Stepwise changes to a minibinder against a Bosea SGNH/GDSL hydrolase

The target is an SGNH/GDSL hydrolase family protein from Bosea.

Target sequence: MQPFLPVLPAARKAMQETGRLTVVALGSSTTAGSGASAEDRSYPFVLQTELRRRLPGAEVRVLNKGVGGQSAYDMLLRMDTDVIEEKPSIVIWQTVVNDAIRDIGTERLTKILRKGIAKARAAGIDMILMDLPWLPREERYPQLDDYRAVLVKTAEQQGAALFPRYAMMKGWSRSKQFTEEELVGMDGLHLVDAGYRCLASRIADGIVAAVGDIRIRTVSKKAETVD

Starting binder sequence: SKEKLLEKLDRQFEFYAEQFLGMLFILAERIKKSDPKDPEDQKRIRFYIKNLIQFILSGLNDLISMIYNYFFGKDDDDDDDD

Modelled complex:
Amino acid sequence: MQPFLPVLPAARKAMQETGRLTVVALGSSTTAGSGASAEDRSYPFVLQTELRRRLPGAEVRVLNKGVGGQSAYDMLLRMDTDVIEEKPSIVIWQTVVNDAIRDIGTERLTKILRKGIAKARAAGIDMILMDLPWLPREERYPQLDDYRAVLVKTAEQQGAALFPRYAMMKGWSRSKQFTEEELVGMDGLHLVDAGYRCLASRIADGIVAAVGDIRIRTVSKKAETVD
Amino acid sequence: SKEKLLEKLDRQFEFYAEQFLGMLFILAERIKKSDPKDPEDQKRIRFYIKNLIQFILSGLNDLISMIYNYFFGKDDDDDDDD
């Protein structure tokens, strides 16, 4: 599996200047944690735990802005309040799954993705798009390939990082690292705790690779130069 | 076309029916393994119910919008205004 190695200039700048890393997880059911046994088993929560452990001098926050069932357009409509106003260094945008299943139209999706990426860029926020899941019954939705192609192409053309969820889940399935029930749970669509933990760890790998070499300047609040 | 919209409606009904039933089966299993007086089990059940309600409401909104489009028709370019 090729490692996820994003370029995250806003995150690097925040770490260098303040030692703070704020991430917004914007998304639908996967981000909200459907299939997890509890909220603290969802990928945004586990990601926060992992980043705090792996960046021990940093002040890390991961904000879960997942709302189950939402389309990319629904998320675009709330991007100002849920992302821009939180002033994160990184937004992880988990979308397109519901658009593909609903077959809303690839041209419309392209417009929505471009608008969302532009909003984040104008606000100085790093964009990570999350690729679609690999589904064991993907032949049931033949349009999935077209929607994934739009997501991949748009990420490349707009210079957004793409977290390779599809390839990773397919690799986990083919290597038998997980059973289908461990990958997609009983609902046949969403991850369970183990899958969310792996998802969060692989995202954390990329973020740590992008910012983990930065020595965090720790300055006492009381006095930085008294003696 | 209206024929393609009907195919889309049929596919979406099947998807939501399968997902809803699957989520209900999972909820039933979680209830069976839960102590209603245990605060941690209460949190877990609330979390699952919240996600279930959000999924149902989103699915209903999607289906109603598609039905409305089928009968009352809007332009093919139905991206947002701005």
């Amino acid at each position: 599996m090729q490692p996820f190695l994003p370029v995250l200039p806003a995150a690097r700048k925040a770490m260098q200047e303040t030692g703070r890393l704020t991430v917004v997880a914007l998304g639908s059911s996967t981000t909200a944690g459907s299939g997890a046994s509890a909220e603290d088993r969802s990928y945004p929560f586990v990601l926060q735990t992992e980043l705090r452990r792996r960046l021990p001098g940093a002040e890390v926050r991961v904000l879960n802005k997942g709302v189950g069932g939402q389309s990319a357009y629904d998320m675009l409509l709330r991007m100002d309040t849920d992302v821009i106003e939180e002033k994160p260094s990184i937004v992880i945008w988990q979308t397109v799954v519901n658009d593909a299943i609903r077959d809303i139209g690839t041209e419309r999706l392209t417009k929505i993705l471009r608008k969302g990426i532009a909003k984040a860029r104008a606000a100085g926020i790093d964009m990570i798009l999350m690729d679609l899941p690999w589904l064991p019954r993907e032949e049931r939705y033949p349009q999935l390939d077209d929607y994934r192609a739009v997501l991949v192409k748009t990420a490349e053309q707009q210079g957004a990082a793409l977290f390779p969820r599809y390839a990773m889940m397919k690799g986990w399935s083919r290597s038998k690292q997980f059973t289908e029930e461990e990958l997609v749970g009983m609902d046949g669509l969403h991850l369970v705790d183990a899958g969310y933990r792996c998802l969060a760890s692989r995202i954390a790998d990329g973020i740590v690779a992008a910012v983990g070499d930065i020595r965090i300047r720790t300055v006492s609040k009381k006095a930085e130069t008294v003696d | 076309s209206k024929e393609k919209l009907l195919e889309k409606l049929d596919r979406q009904f099947e998807f939501y029916a399968e997902q809803f039933l699957g989520m209900l089966f999972i909820l039933a299993e979680r209830i069976k393994k839960s102590d209603p007086k245990d605060p941690e089990d209460q949190k877990r059940i609330r979390f699952y119910i919240k996600n279930l309600i959000q999924f149902i409401l989103s699915g209903l909104n999607d289906l109603i919008s598609m039905i409305y489009n089928y009968f009352f028709g809007k332009d093919d370019d139905d991206d947002d205004d701005d």

All structures and binding effects here are computed by a model, and none is measured.

Step 1 changes binder residues Phe15, Ser58, Asp79 and Asp80 all to Tyr. Predicted binding is reduced relative to the starting design, which remains the incumbent. The variant has no reliable placement on the target, so only the old contacts can be read. Phe15, in helix 1, lies against target Ile101, Tyr141 and Leu189, and Ser58, in helix 2, hydrogen-bonds to the backbone of target Gly68 beside Gly69. The two aspartates, in the binder's C-terminal tail, only graze the target. A hydroxyl in the hydrophobic patch or a large ring against the glycines could each be costly.

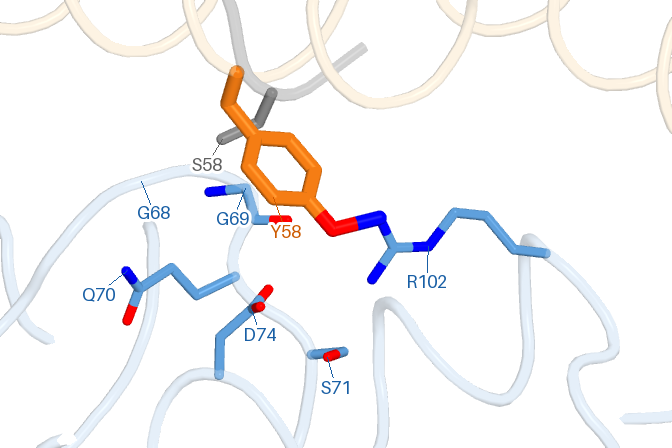
Ser58 to Tyr near target Gly68, Gly69 and Arg102, with the old side chain gray, the new one orange and target residues blue. Each close-up shows one of several predicted models, with close polar atoms joined by dashes; a bond that most other predictions lack is treated as absent in the text.

Step 2 changes Ile26 to Leu, Phe47 to Leu, Asp62 to Ala and Asp80 to Ala. The variant comes out behind in the prediction and is dropped. In the incumbent, Ile26 of helix 1 touches target Met186, while in helix 2 Phe47 covers target Gly33, Ala36, Ala38 and Glu39 and Asp62 forms a salt bridge with target Arg102. Leucine may cover those mostly small residues less well than a flat ring, but the new pose is too uncertain to show this.

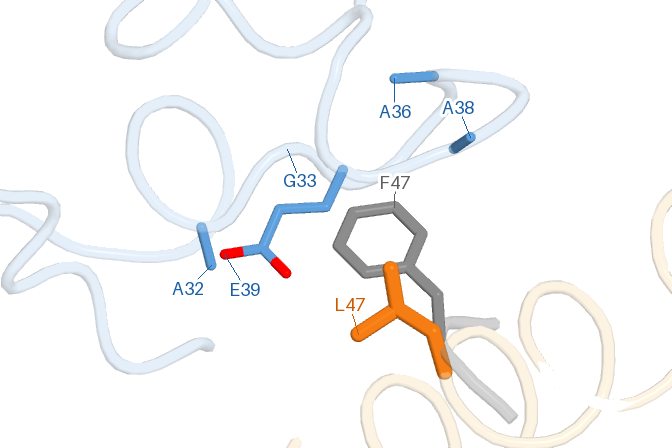
Phe47 to Leu near target Gly33, Ala36, Ala38 and Glu39, with the variant laid onto the earlier design's pose.

Step 3 combines Ile26 to Phe, Phe47 to Leu, Gln54 to Arg and Asp62 to Asn. The modelled interaction gets weaker, and the incumbent stays. Besides removing the ring at 47 again, this set replaces Gln54, a helix 2 residue that hydrogen-bonds to the backbone of target Gly68, with a longer, charged side chain. The model cannot settle on a binding mode, and no single change can be blamed.

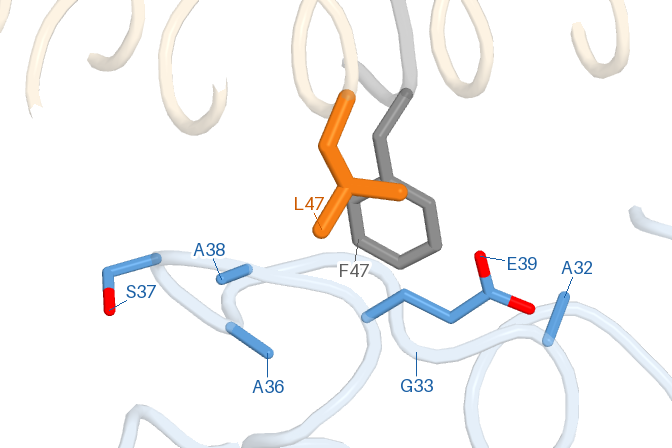
Phe47 to Leu beside target Ala32, Gly33 and Ala36 through Glu39.

Step 4 changes Gln12 to Ala, Phe15 to Tyr, Ile26 to Val and Arg30 to Asp, all in helix 1. This design is inferior by the score and is set aside. In the incumbent, Gln12 hydrogen-bonds to the backbone of target Ile101, and Arg30 to the backbone of target Gly35 and Ala36. Alanine has no side-chain donor, and aspartate cannot donate to backbone carbonyls as arginine can. These losses may matter, though with no trustworthy pose the explanation is tentative.

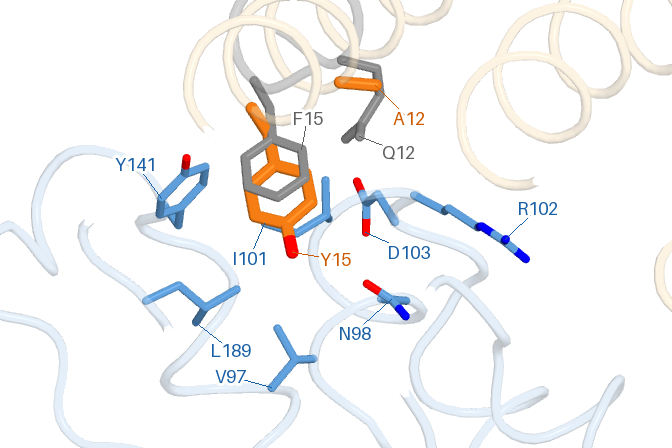
Phe15 to Tyr and Gln12 to Ala near target Ile101, Arg102, Tyr141 and Leu189.

Step 5 changes only Asp78 to Gln. Predicted binding is essentially unchanged, and the change is not kept. Neither side chain at this tail position makes lasting contact with the target. Elsewhere, the hydrogen bonds from binder Gln12 to target Ile101 and from binder Ser58 to target Gly68 disappear, which suggests that individual bonds can come and go between predictions with little consequence.

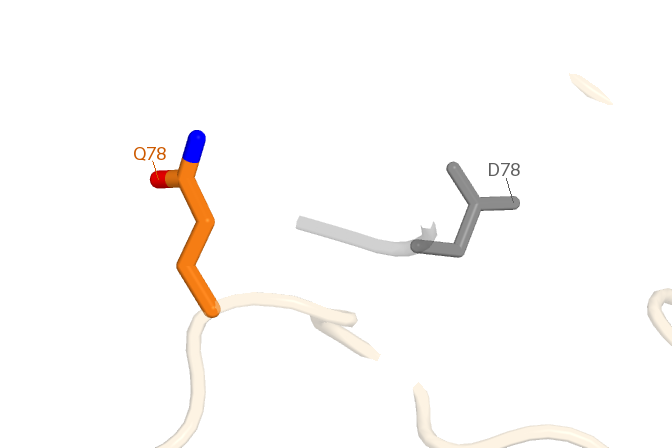
Asp78 to Gln, with the old binder laid onto the new pose and no target residue close enough to draw.

Step 6 changes Phe15 to Lys, Glu18 to Trp, Phe47 to His and Asp82 to Gly. The modelled interaction weakens, leaving the incumbent in place, and the variant cannot be positioned with confidence. Glu18 in helix 1 had a salt bridge with target Arg140, whereas the terminal Asp82 had no stable partner. Both phenylalanines become more polar, and a lysine charge among target Ile101, Tyr141 and Leu189 is one plausible cause of the decline.

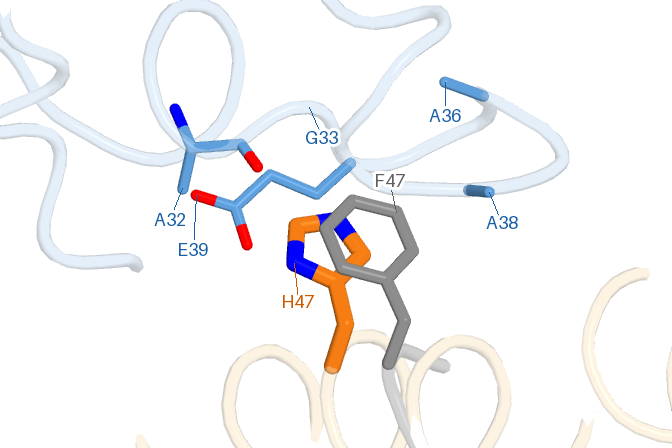
Phe47 to His near target Gly33, Ala36, Ala38 and Glu39.

Step 7 changes Gln19 to Phe, Arg44 to Ile, Phe47 to Tyr and Asp78 to Gln. It falls behind in the prediction and is discarded, again without a dependable pose. In the incumbent, Gln19 of helix 1 hydrogen-bonds to the backbone of target Asp187 and touches Leu189, and Arg44 of helix 2 rests on target Ala38. Since Gln78 was neutral alone, the cause probably lies among the other three changes, perhaps in the added bulk at 19 or 47.

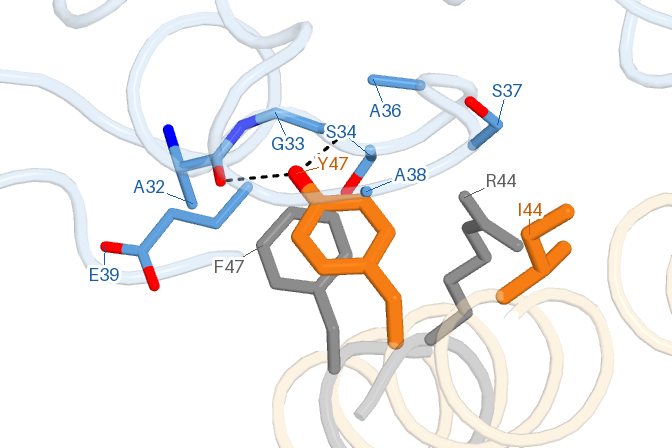
Phe47 to Tyr and Arg44 to Ile beside target Ala32 through Ser34 and Ala36 through Glu39.

Step 8 changes Ile26 to Gln and Tyr48 to Lys. Predicted binding is greatly improved, and this design becomes the incumbent. Tyr48 in helix 2 had no persistent target contact, but Lys48 hydrogen-bonds to the backbone of target Ala36, a bond that binder Arg30 gives up. Gln26 only brushes target Gly35 and Met186, where isoleucine had sat firmly against Met186. Binder Arg11 also gains a hydrogen bond to the backbone of target Ile101, and binder Gln54 and Phe55 settle against target Val67 and Gly69, respectively. Flexible polar donors may suit the exposed backbone around target Ala36 and help the helices seat, but the two changes share the credit.

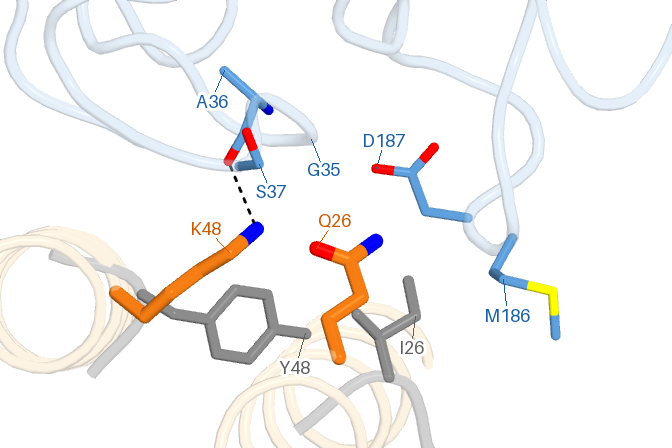
Ile26 to Gln and Tyr48 to Lys near target Gly35, Ala36, Ser37, Met186 and Asp187.

Step 9 changes Glu18 to Ile, Gln19 to Val, Ser58 to Asn and Asp80 to Leu. The modelled interaction gets stronger, and all four are carried forward. Ile18 gives up the salt bridge with target Arg140, and Val19 trades a backbone hydrogen bond for close contact with target Asp187 and Leu189. Asn58 keeps the bond that serine made to target Gly68.

In the tail, Asp80 had by now come to touch target Tyr73 and pair with Lys115. Leu80 nestles among target Tyr73, Arg108, Lys111, Ile112 and Lys115, with its backbone hydrogen-bonded to Lys115, while binder Asp76 and Asp77 engage target Arg108. Leucine can lie along the hydrocarbon stems of basic side chains. Added nonpolar contact may outweigh the lost polar pairs, though no change is tested alone.

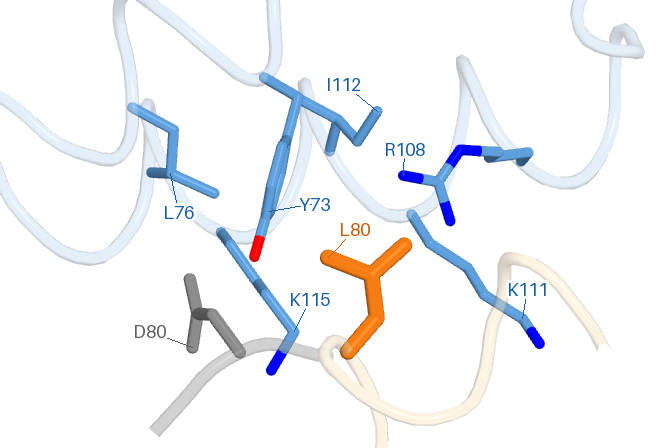
Asp80 to Leu among target Tyr73, Leu76, Arg108, Lys111, Ile112 and Lys115.

Step 10 changes only Asp62 to Ala. The variant is superior by the score and takes over as incumbent. Alanine still touches target Arg102 but forms no salt bridge. The ion pair may not have repaid the cost of stripping water from the aspartate, and alanine also favors a helix. The same change was part of the weaker set in step 2, which shows how little a group's outcome says about each member.

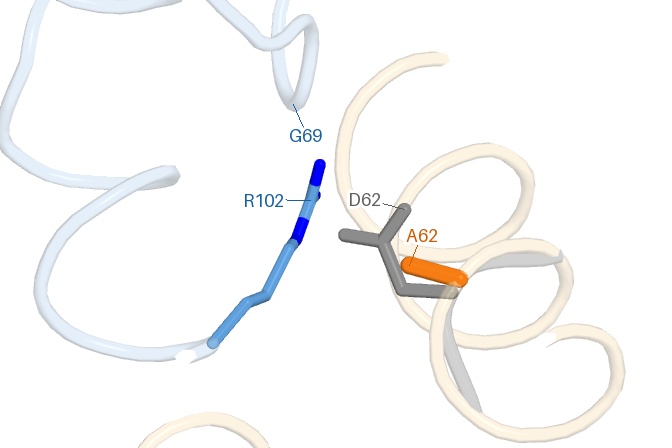
Asp62 to Ala near target Gly69 and Arg102.

Step 11 changes Arg11 to Val, Phe25 to Met, Gly59 to Gln and Leu63 to Met. It comes out ahead in the prediction, giving a new incumbent. In helix 1, Arg11 had been lying against target Gln143, whereas Val11 meets target Tyr141, and Met25 keeps the phenylalanine's contact with target Met186. In helix 2, Gly59 was hardly within reach of target Arg102, but Gln59 hydrogen-bonds to both Asn98 and Arg102 of the target. Position 63 stays out of contact. Binder Phe15 now also reaches target Leu135, and binder Tyr16 moves its hydrogen bond from target Arg102 to Asn98 and leans on Ile101. An amide filling the space left by glycine is an appealing explanation, although the hydrophobic contacts grow at the same time.

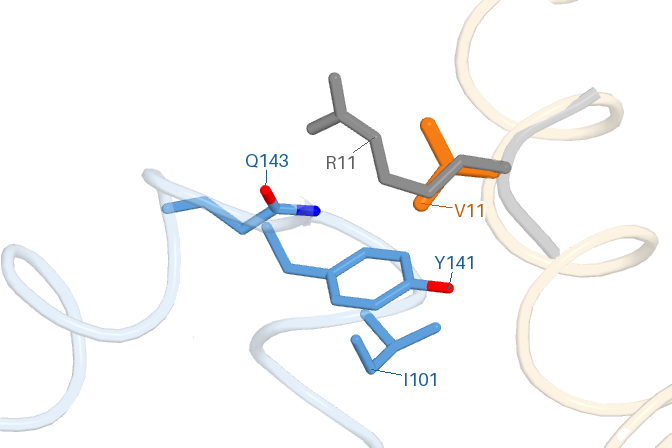
Arg11 to Val near target Ile101, Tyr141 and Gln143.

Step 12 changes Met66 to Gln and Phe72 to Met, late in helix 2. Predicted binding stays about level, so neither is adopted. Both side chains at 66 merely skim target Arg102, and neither at 72 holds a target contact, consistent with positions at or beyond the interface edge.

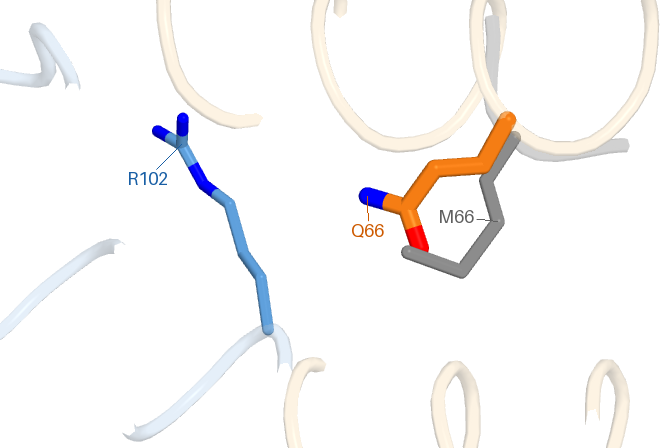
Met66 to Gln near target Arg102.

Step 13 changes Arg30 to Tyr, Asp77 to Glu, Asp79 to Gln and Leu80 to Lys. The variant is about equal by the score, and the incumbent is retained. Arg30, Asp77 and Asp79 had only glancing contacts, with target Ser37, Arg108 and Tyr73 respectively, and these vanish. Lys80 loses the whole site that leucine occupied, possibly repelled by its basic residues, and binder Asp76 lets go of target Arg108. Binder Lys48 gains contact with target Ser37, while binder Arg44 approaches the like-charged target Arg41. That the tail can lose so much at no clear cost suggests Leu80 was not the main source of the gain in step 9.

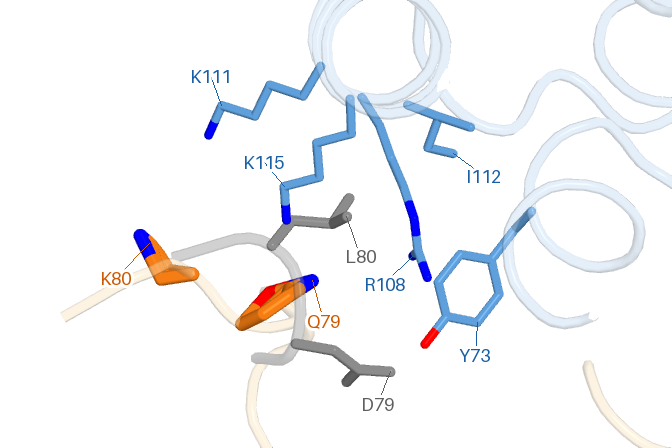
Leu80 to Lys and Asp79 to Gln near target Tyr73, Arg108, Lys111, Ile112 and Lys115.

Step 14 changes Gln42 to Arg in helix 2. The modelled interaction is much the same, and Gln42 stays. Neither residue engages the target, so the added charge has no evident partner there.

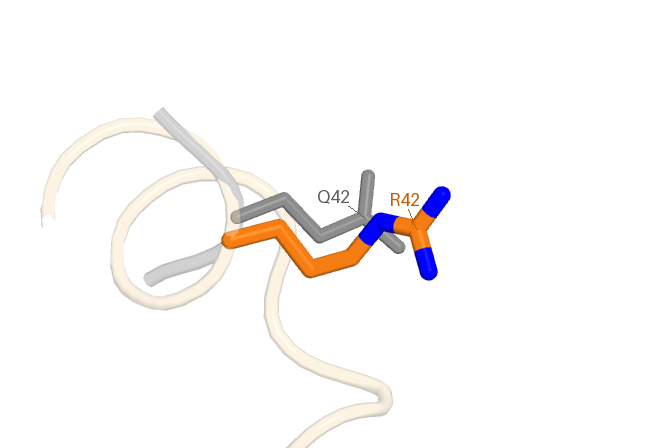
Gln42 to Arg, with no target residue close enough to draw.

Step 15 changes Phe15 to Val, Val19 to Arg, Met23 to Tyr and Phe55 to Ser. Predicted binding is reduced, and the set is dropped. Val15 keeps target Ile101 and Tyr141 but no longer reaches Leu135 or Leu189. Ser55 loses the phenylalanine's contact with target His190, and Tyr23 in helix 1 keeps His190 while exchanging target Asp187 for Ser34. Arg19 adds contact with target His190 and a hydrogen bond to target Asn98, but binder Gln59 loses its own bond to Asn98, and binder Val11 leaves target Tyr141. The arginine's new contacts apparently do not make up for the lost aromatic coverage, though the four effects cannot be separated.

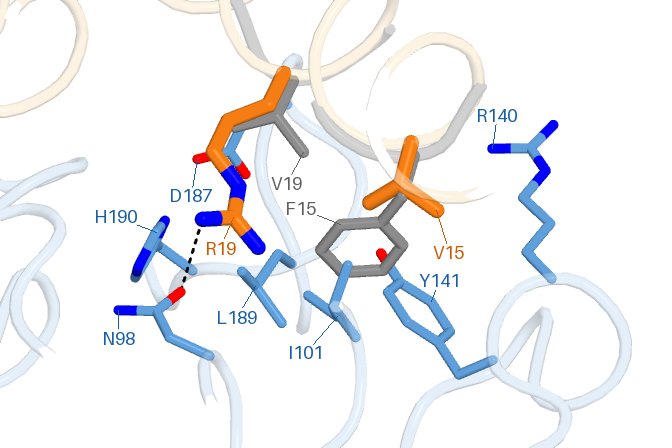
Phe15 to Val and Val19 to Arg near target Asn98, Ile101, Tyr141, Asp187, Leu189 and His190.

Step 16 changes Arg44 to Lys and Asn61 to Lys, both in helix 2. The variant is neither ahead nor behind in the prediction and is not carried forward. Lysine rests on target Ala38 as arginine did, and position 61 remains clear of the target. Binder Gln59 loses its hydrogen bond to target Asn98 without evident penalty, so that bond alone is probably not decisive.

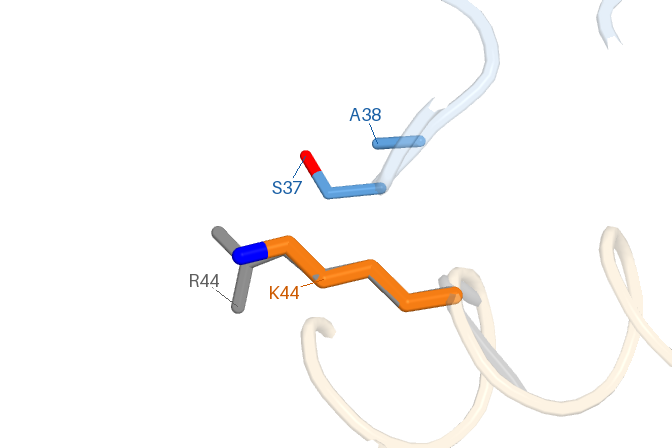
Arg44 to Lys near target Ser37 and Ala38.

The best design overall is the one from step 11, which carries the changes of steps 8 through 11. Its predicted binding is greatly improved over the start, and the model is confident in its interface.

Final binder sequence: SKEKLLEKLDVQFEFYAIVFLGMLMQLAERIKKSDPKDPEDQKRIRFKIKNLIQFILNQLNAMISMIYNYFFGKDDDDDLDD

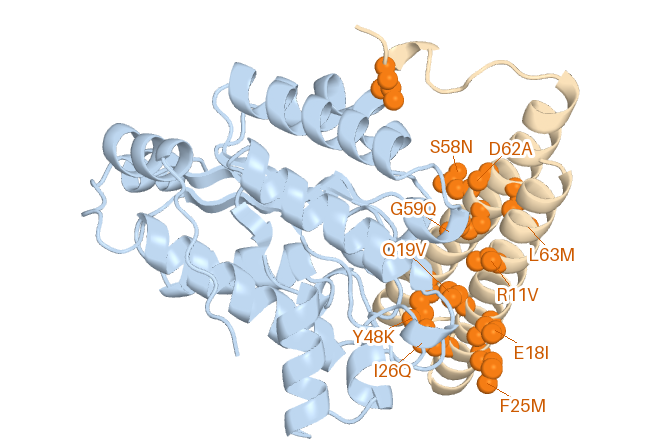
The whole final complex, with the target pale blue, the binder pale orange and side chains that differ from the start as orange spheres.

Against this target, the predictions favor two helices that combine hydrophobic coverage with hydrogen bonds to exposed loop backbone. In binder helix 1, Phe15 covers target Ile101, Leu135, Tyr141 and Leu189, flanked by compact valines at 11 and 19. Methionines at 23 and 25 meet target His190 and Met186, respectively. In helix 2, Phe47 covers the surface around target Gly33 and Ala36, and Phe55 meets target His190. Every variant that replaces one of these three phenylalanines comes out behind in the prediction, always alongside other changes, so keeping them is the cautious choice.

Among polar residues, the largest predicted gain comes with binder Gln26 and Lys48 together, the lysine bonding to the backbone of target Ala36. Amides at binder 54 and 58 serve the backbone of target Gly68, and binder Tyr16 and Gln59 address target Asn98 and Arg102. At binder 62, alanine is favored over aspartate, the only gain isolated to a single change. The predictions argue against preserving salt bridges for their own sake and, less firmly, against bulky rings at 19 or 58. They show little return from the changes tried at binder 42, 61, 66 and 72, or from changes confined largely to the tail.